The target is an antitoxin Xre/MbcA/ParS-like toxin-binding domain-containing protein from Pollutimonas.

Target sequence: MDPIERILVVQHGIEAENFTNVAQSMRLSKERVAAILGMGASTLDRKIQTKKLLTTDQSERLVATAKLIGQVQTMVEESGDPKGFDAAQWFATWLDKPLSALGGHKPAEIMNTAEGRELVSKLLSTAQSGAYV

Starting binder sequence: GAEELEKKIEEKIKEVEELIELASPDDKKFGEKQVAGRREMKDKLMEQAKDPEIREDAEKLLKIVLRGVENQDKDLKVDIKEWEEEQQ

Structure prediction before any mutation:
């Protein structure tokens, strides 16, 4: 999906079922991904069951998460051997890793804001640089 | 500074806690866990802010915590409205 189509989809809202697909790719429960992104798990389940759309804000958080997973995939493709690599699963595991750059806090703790996700993106770029050492 | 950010975070958390009481029972439990985690992060950051060498970094993270509580407040208002409409 190109960037313009992605923007148009977020403005209309995406189907709540897409949340399930992202959680499944990360091999995390819907409850865990909801907690990471700051969404009410029961509200999300009701939207999934009734086939409703996520709000614009909820959709943006989900799309931004997919973009971060894509960043991980691109980094591996550019600098390593991507064969057998699962970017979504790696990202999910990395989100729970305490980082000194975050004062010992986990990236998962700041994923619910755009500012936190921007910092996460920068931290991923730094991790790639360290991987070449 | 960090003390002003701490005050704002706690004020917003109190607002969130009031909204949590209006949420569905399951969303209440979930919201309480989120608040507990945000307080824990805030408390650790306040301790880190005492060290002048890392105070600026701790304050940046405190601003992100505040934004997260503000987002939780906004999310709860939407969730409560949607849940109330479903009960009609």
């Amino acid at each position: 999906m190109d960037p313009i189509e992605r923007i148009l989809v977020v403005q209309h809202g995406i189907e709540a079922e897409n949340f399930t697909n992202v959680a499944q790719s990360m091999r995390l429960s819907k409850e865990r991904v909801a907690a990471i992104l700051g969404m009410g798990a029961s509200t999300l389940d009701r939207k999934i069951q009734t086939k409703k759309l996520l709000t614009t804000d909820q959709s943006e958080r989900l799309v931004a998460t997919a973009k971060l997973i894509g960043q991980v995939q691109t980094m591996v493709e550019e600098s390593g051997d991507p064969k057998g690599f699962d970017a979504a699963q790696w990202f999910a595991t990395w989100l729970d890793k305490p980082l000194s750059a975050l004062g010992g806090h986990k990236p998962a703790e700041i994923m619910n804001t755009a500012e936190g996700r921007e910092l996460v993106s920068k931290l991923l770029s730094t991790a790639q640089s360290g991987a070449y050492v | 500074g960090a003390e002003e950010l701490e005050k704002k975070i706690e004020e917003k958390i109190k607002e969130v806690e009031e909204l949590i009481e209006l949420a569905s029972p399951d969303d209440k439990k979930f919201g309480e866990k989120q608040v507990a985690g945000r307080r824990e992060m805030k408390d650790k950051l306040m301790e880190q802010a005492k060290d002048p060498e890392i105070r600026e970094d701790a304050e940046k993270l405190l601003k992100i915590v505040l934004r997260g509580v503000e987002n939780q407040d906004k999310d709860l208002k939407v969730d409560i409205k949607e849940w109330e409409e479903e009960q009609q």

All structures and binding effects here are computed estimates, untested by experiment.

Trial 1. True or false: F30Y+Q34T weakens binding.

Prediction: True, by a wide margin. In the parent, the best design so far, binder Phe30 rests against target Ala34, Ala35 and Met39 through Ala41, while binder Gln34 only grazes the surface. The variant has no reliable placement. A tyrosine hydroxyl may suit this largely nonpolar patch poorly, though Thr34 could also be responsible.

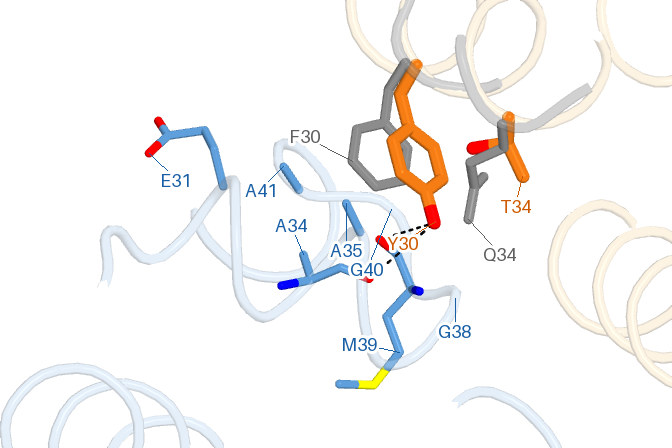
F30Y+Q34T near target Ala34, Ala35 and Met39, with old side chains gray, new ones orange and target residues blue. These views use one predicted model apiece and draw its polar contacts as dashes; the text follows the consensus of the predictions, so the two can differ.

Trial 2. Evaluate Q34V+M41I: better binder, worse binder, or equivalent?

Prediction: Much worse. Binder Met41 lies against target His105 and Glu109, and the variant cannot be docked with confidence. Isoleucine and valine both branch close to the backbone and may fit the binder's second helix less well than the flexible residues they replace.

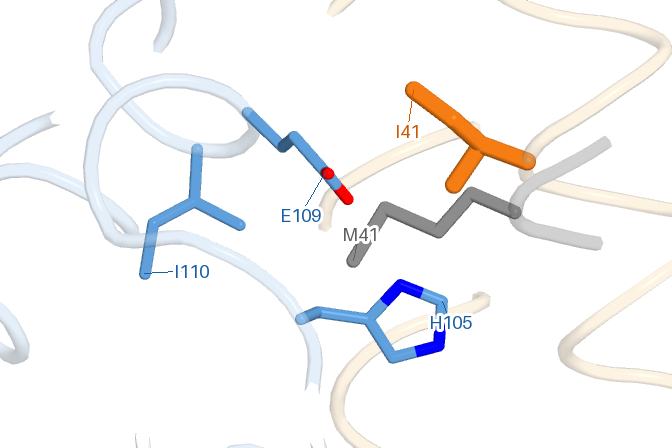
M41I beside target His105, Glu109 and Ile110.

Trial 3. Explain what D27E+E82S does to binding.

Prediction: It impairs binding. Binder Asp27 hydrogen-bonds to target Ser42 and Thr43 and pairs with Arg46. The longer Glu27 bonds to the backbone there but loses that salt bridge, while Ser82 gives up the one to target Lys47. Both losses plausibly contribute.

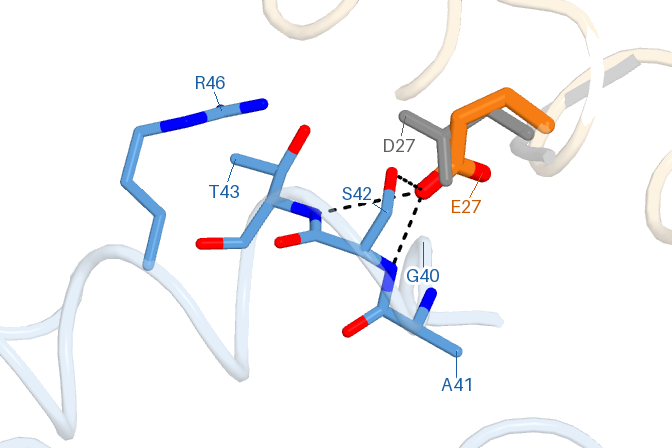
D27E beside target Ser42, Thr43 and Arg46.

Trial 4. Does F30L+D75E outperform the parent at binding?

Prediction: No, it falls far short, with no dependable bound structure. Leucine may cover the target's alanine-rich patch less fully than the ring of binder Phe30. Binder Asp75 pairs with target Arg61 but also sits near Asp57, and glutamate retains that potentially repulsive charge.

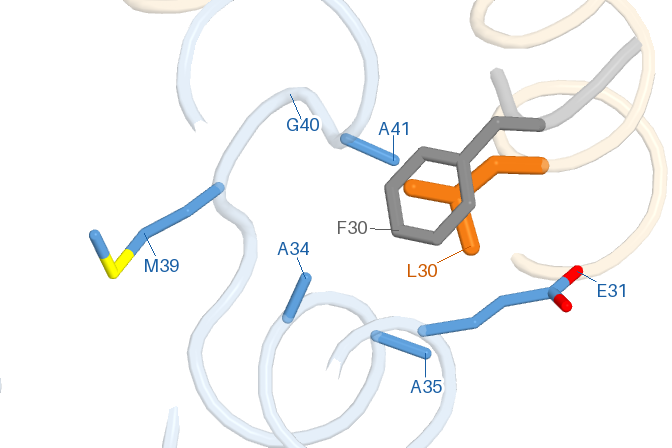
F30L beside target Ala34, Ala35 and Met39.

Trial 5. Is D27S+R67N neutral for binding?

Prediction: No, it is strongly detrimental. The substitutions remove the charges that pair binder Asp27 with target Arg46 and binder Arg67 with target Glu115. The variant's position is uncertain, so their separate effects cannot be read.

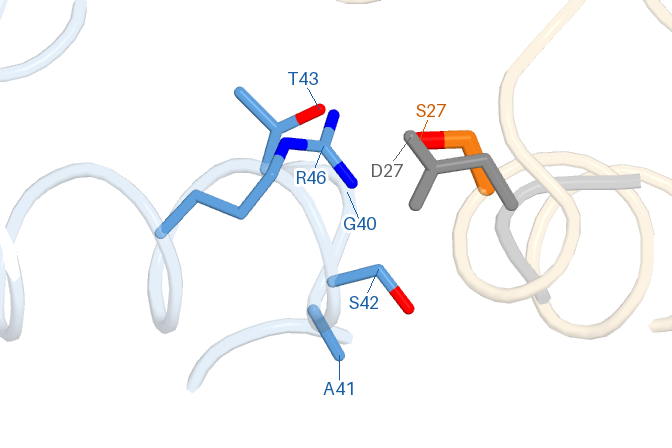
D27S, overlaid on the parent's pose, near target Ser42, Thr43 and Arg46.

Trial 6. True or false: E82L+E86K weakens binding.

Prediction: True, severely, and no convincing complex emerges. In the parent's third helix, Glu82 pairs with target Lys47, and Glu86 with target Arg46 and Lys52. Leucine erases one negative charge and lysine reverses the other, probably turning attraction to this basic patch into repulsion.

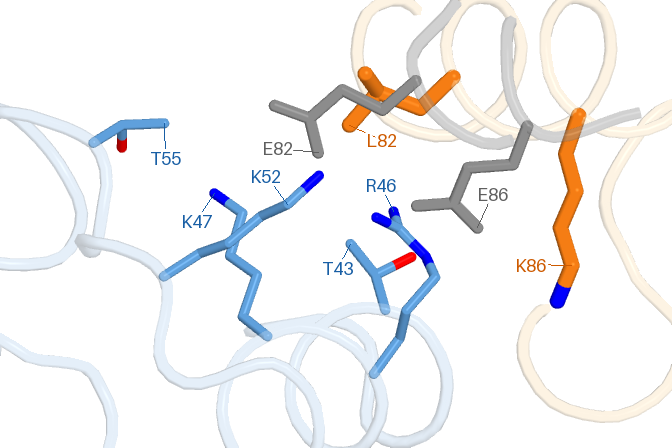
E82L+E86K near target Arg46, Lys47 and Lys52.

Trial 7. Evaluate V78L+D79S: better, worse, or equivalent?

Prediction: Worse. Binder Leu78, like valine, only brushes target Thr55, while the small Ser79 loses most of aspartate's contact with target Thr43. Binder Phe30 also slips off target Ala41, suggesting a looser fit nearby.

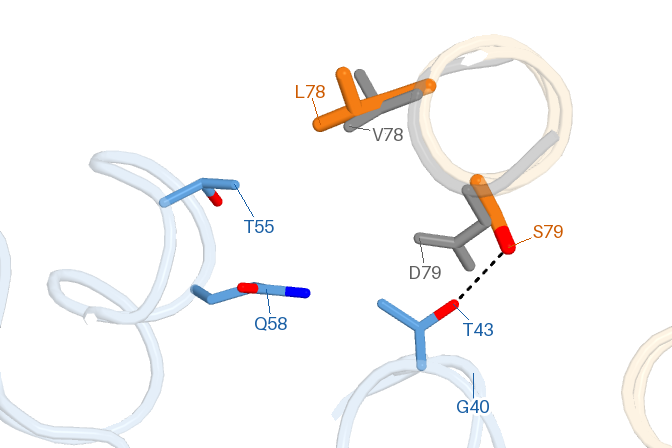
V78L+D79S near target Thr43 and Thr55.

Trial 8. Explain what N71E+D79E does to binding.

Prediction: It leaves binding about the same. Binder Glu71 trades asparagine's hydrogen bond to the target Asn112 backbone for a salt bridge with Arg61 and contact with Thr113. Binder Glu79 only skims target Thr43, and Phe30 loses some packing. Gains and losses may cancel, and the starting design remains the parent.

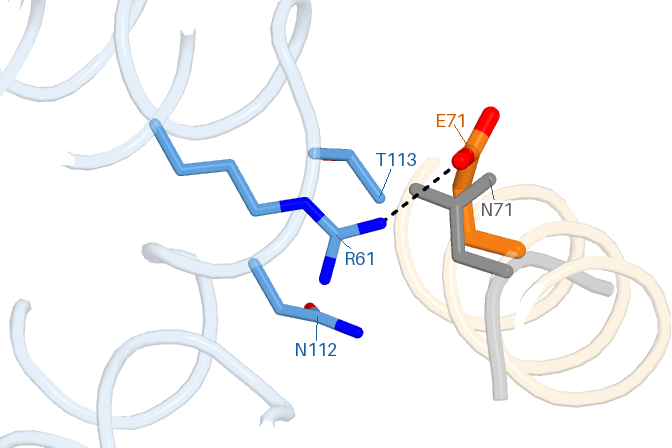
N71E beside target Arg61, Asn112 and Thr113.

Trial 9. Does L61V+D75E outperform the parent at binding?

Prediction: No, it does far worse and lacks a trustworthy pose. Binder Leu61 leans on target Leu102, which the shorter valine may not reach. D75E also appears in the poor variant of trial 4, making it suspect, but it is never tested alone.

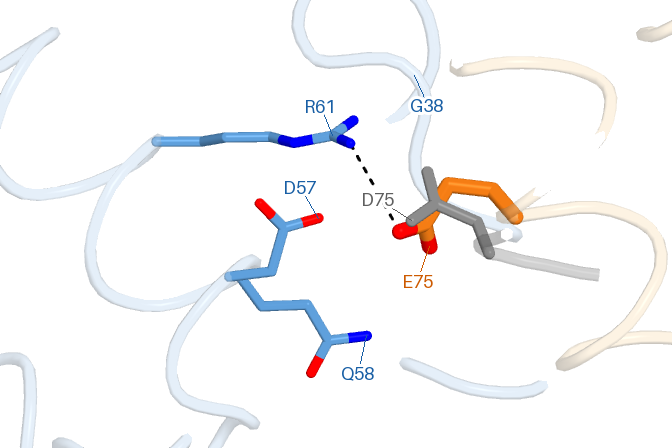
D75E beside target Asp57 and Arg61.

Trial 10. Is M41F+R67E neutral for binding?

Prediction: No, it is beneficial, and the variant becomes the parent. Binder Phe41 keeps methionine's contacts with target His105 and Glu109 and also reaches Ile110. Binder Glu67 gains a hydrogen bond to the target Ala114 backbone but replaces the salt bridge to Glu115 with a like-charge encounter. Broader packing may outweigh that cost, though neither substitution is isolated.

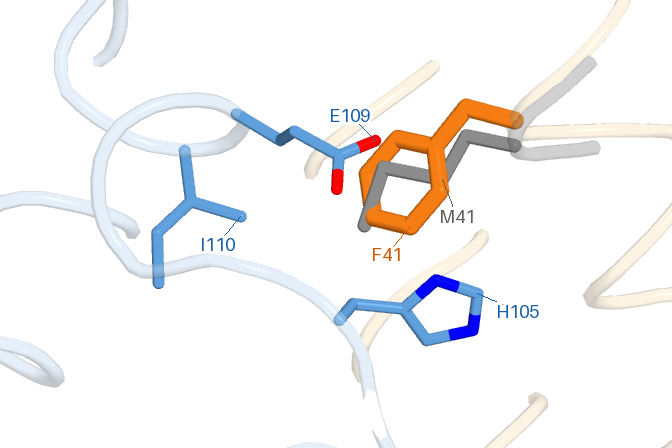
M41F beside target His105, Glu109 and Ile110.

Trial 11. True or false: R38T+Q48N weakens binding.

Prediction: True, greatly. Binder Gln48 hydrogen-bonds to target His105 and the Gly103 backbone. Asparagine, one carbon shorter, holds only His105, so reach may matter along this loop. Binder Thr38 also loses arginine's faint contacts, and Phe30 leaves target Ala41.

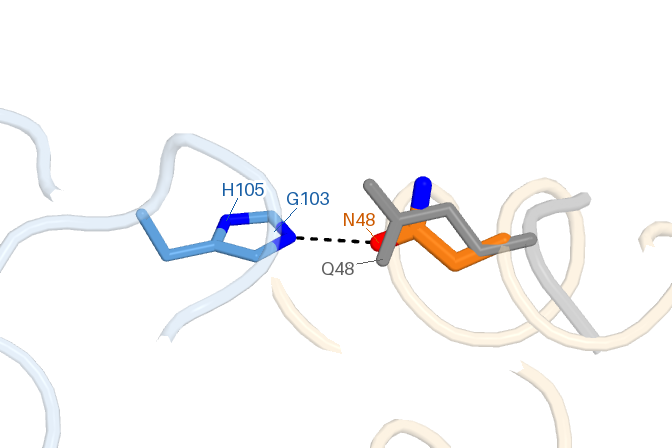
Q48N beside target Gly103 and His105.

Trial 12. Evaluate R38H+D75S: better, worse, or equivalent?

Prediction: Better, and both substitutions carry forward. Binder Ser75 holds target Arg61 through a hydrogen bond instead of a salt bridge, and no longer places a negative charge beside target Asp57. That relief may explain the gain. Binder His38 only grazes target Asn112, leaving its contribution unclear.

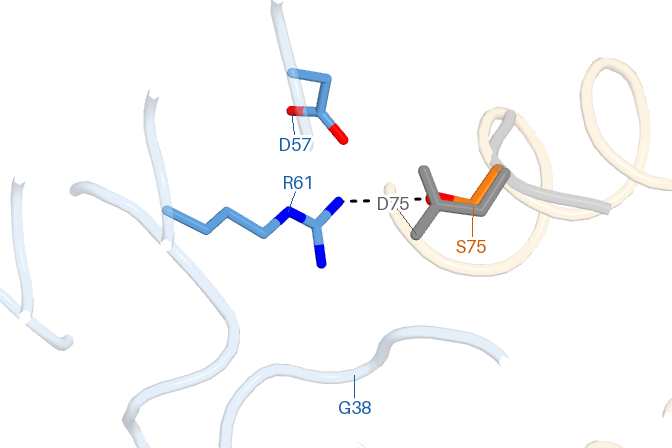
D75S beside target Asp57 and Arg61.

Trial 13. Explain what I20L+K44R does to binding.

Prediction: It enhances binding, and this variant is the new parent. Binder Lys44 simply rests on target His105, whereas arginine's broad, charged tip adds a hydrogen bond to it and a salt bridge to Glu109. These likely outweigh some lost packing and binder Glu40's new closeness to Glu109. Neither residue at binder position 20, in the first helix, makes lasting target contact, though an indirect effect is possible.

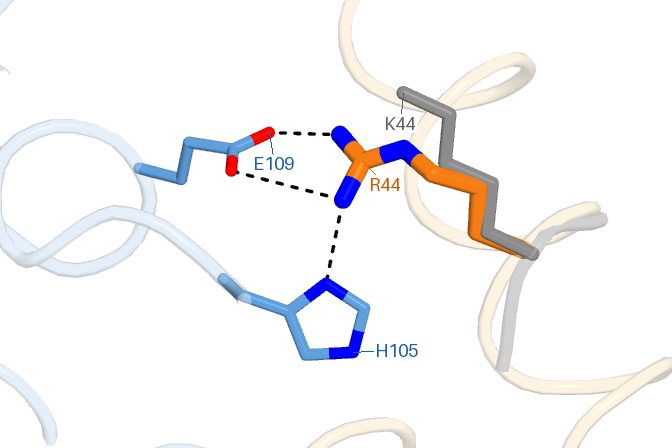
K44R beside target His105 and Glu109.

Trial 14. Does F41W+E86D outperform the parent at binding?

Prediction: No, it is far weaker, with no well-defined placement. Tryptophan may be too bulky for binder Phe41's space against target His105, Glu109 and Ile110. Binder Asp86 keeps its charge but may fall short of target Arg46 and Lys52.

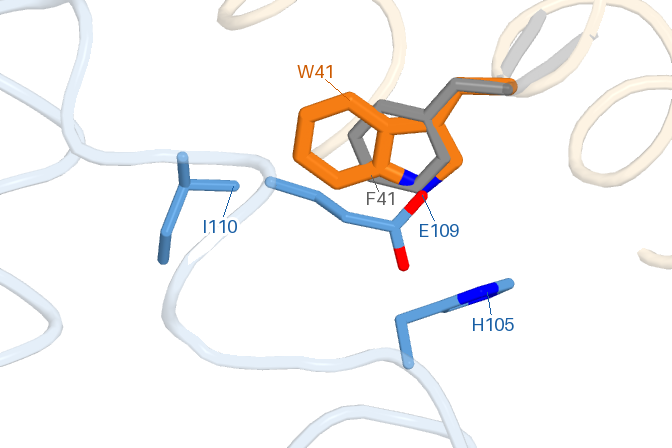
F41W, overlaid on the parent's pose, near target His105, Glu109 and Ile110.

Trial 15. Is Q34F+Q48N neutral for binding?

Prediction: No, it is highly detrimental. Binder Asn48 again misses the target Gly103 backbone. Binder Phe34 settles against target Gly38, but neighboring contacts rearrange: binder Phe30 shifts toward target Gly38 and Met39, and Asp27 loses its salt bridge to Arg46. The new packing seems not to repay those lost polar links.

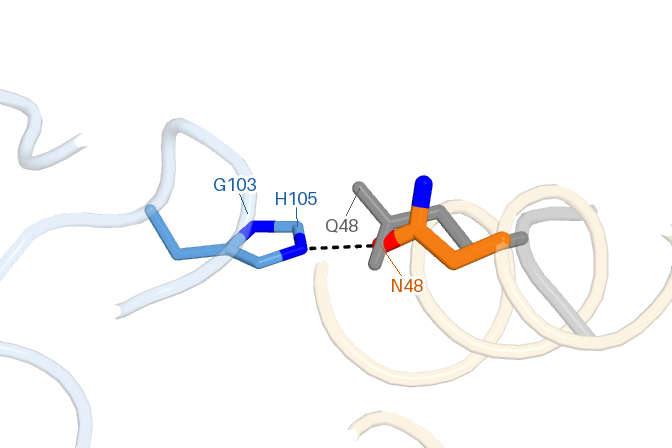
Q48N near target Gly103 and His105.

Trial 16. True or false: Q34M+R44E weakens binding.

Prediction: True, drastically, and the variant finds no credible pose. Glutamate replaces binder Arg44, the partner of target His105 and Glu109, and would probably repel Glu109. Met34 may contribute too: every variant at that binder position fares poorly, though always alongside another substitution.

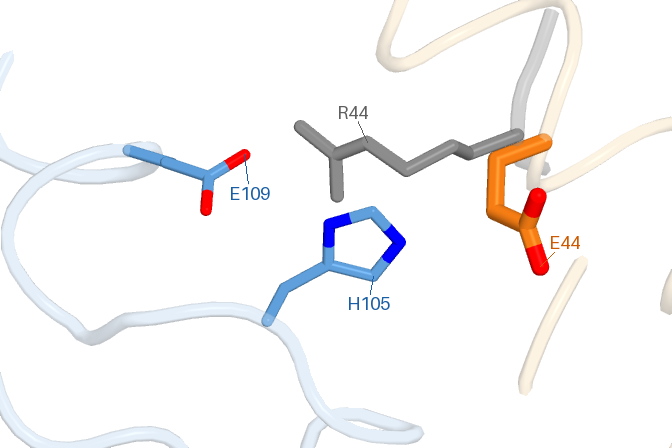
R44E beside target His105 and Glu109.

The best design overall comes from trial 13 and carries I20L+R38H+M41F+K44R+R67E+D75S. It is predicted to bind far better than the starting design, with a confidently modeled interface.

Final binder sequence: GAEELEKKIEEKIKEVEELLELASPDDKKFGEKQVAGHREFKDRLMEQAKDPEIREDAEKLLKIVLEGVENQDKSLKVDIKEWEEEQQ

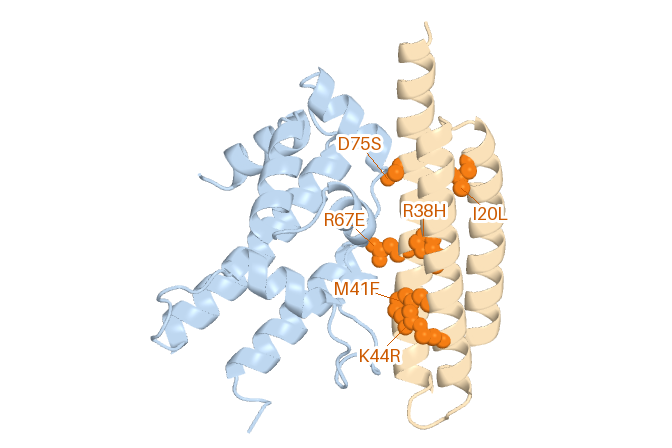
The final complex, with the target pale blue, the binder pale orange and side chains that differ from the start as orange spheres.

For this target, the predictions favor an interface built on the binder's second and third helices, though paired substitutions make each position's role an inference. Packing comes from binder Phe30 on the target's alanine-rich patch, Phe41 against His105 and Ile110, and aliphatic Leu45, Leu61 and Ile64 against target His105, Leu102 and Ile110, respectively.

The target's Arg46, Lys47 and Lys52 call for acidic partners, supplied by binder Asp27, Glu82 and Glu86. Target Glu109 suits arginine at binder position 44. Binder position 48 favors glutamine's reach to the Gly103 backbone, and position 75 a small, neutral hydrogen-bonding residue near target Asp57 and Arg61.

The models argue against removing or reversing the charges at binder positions 27, 44, 82 and 86, shortening Gln48, Leu61 or Asp79, replacing Gln34, or exchanging either phenylalanine for the alternatives tried.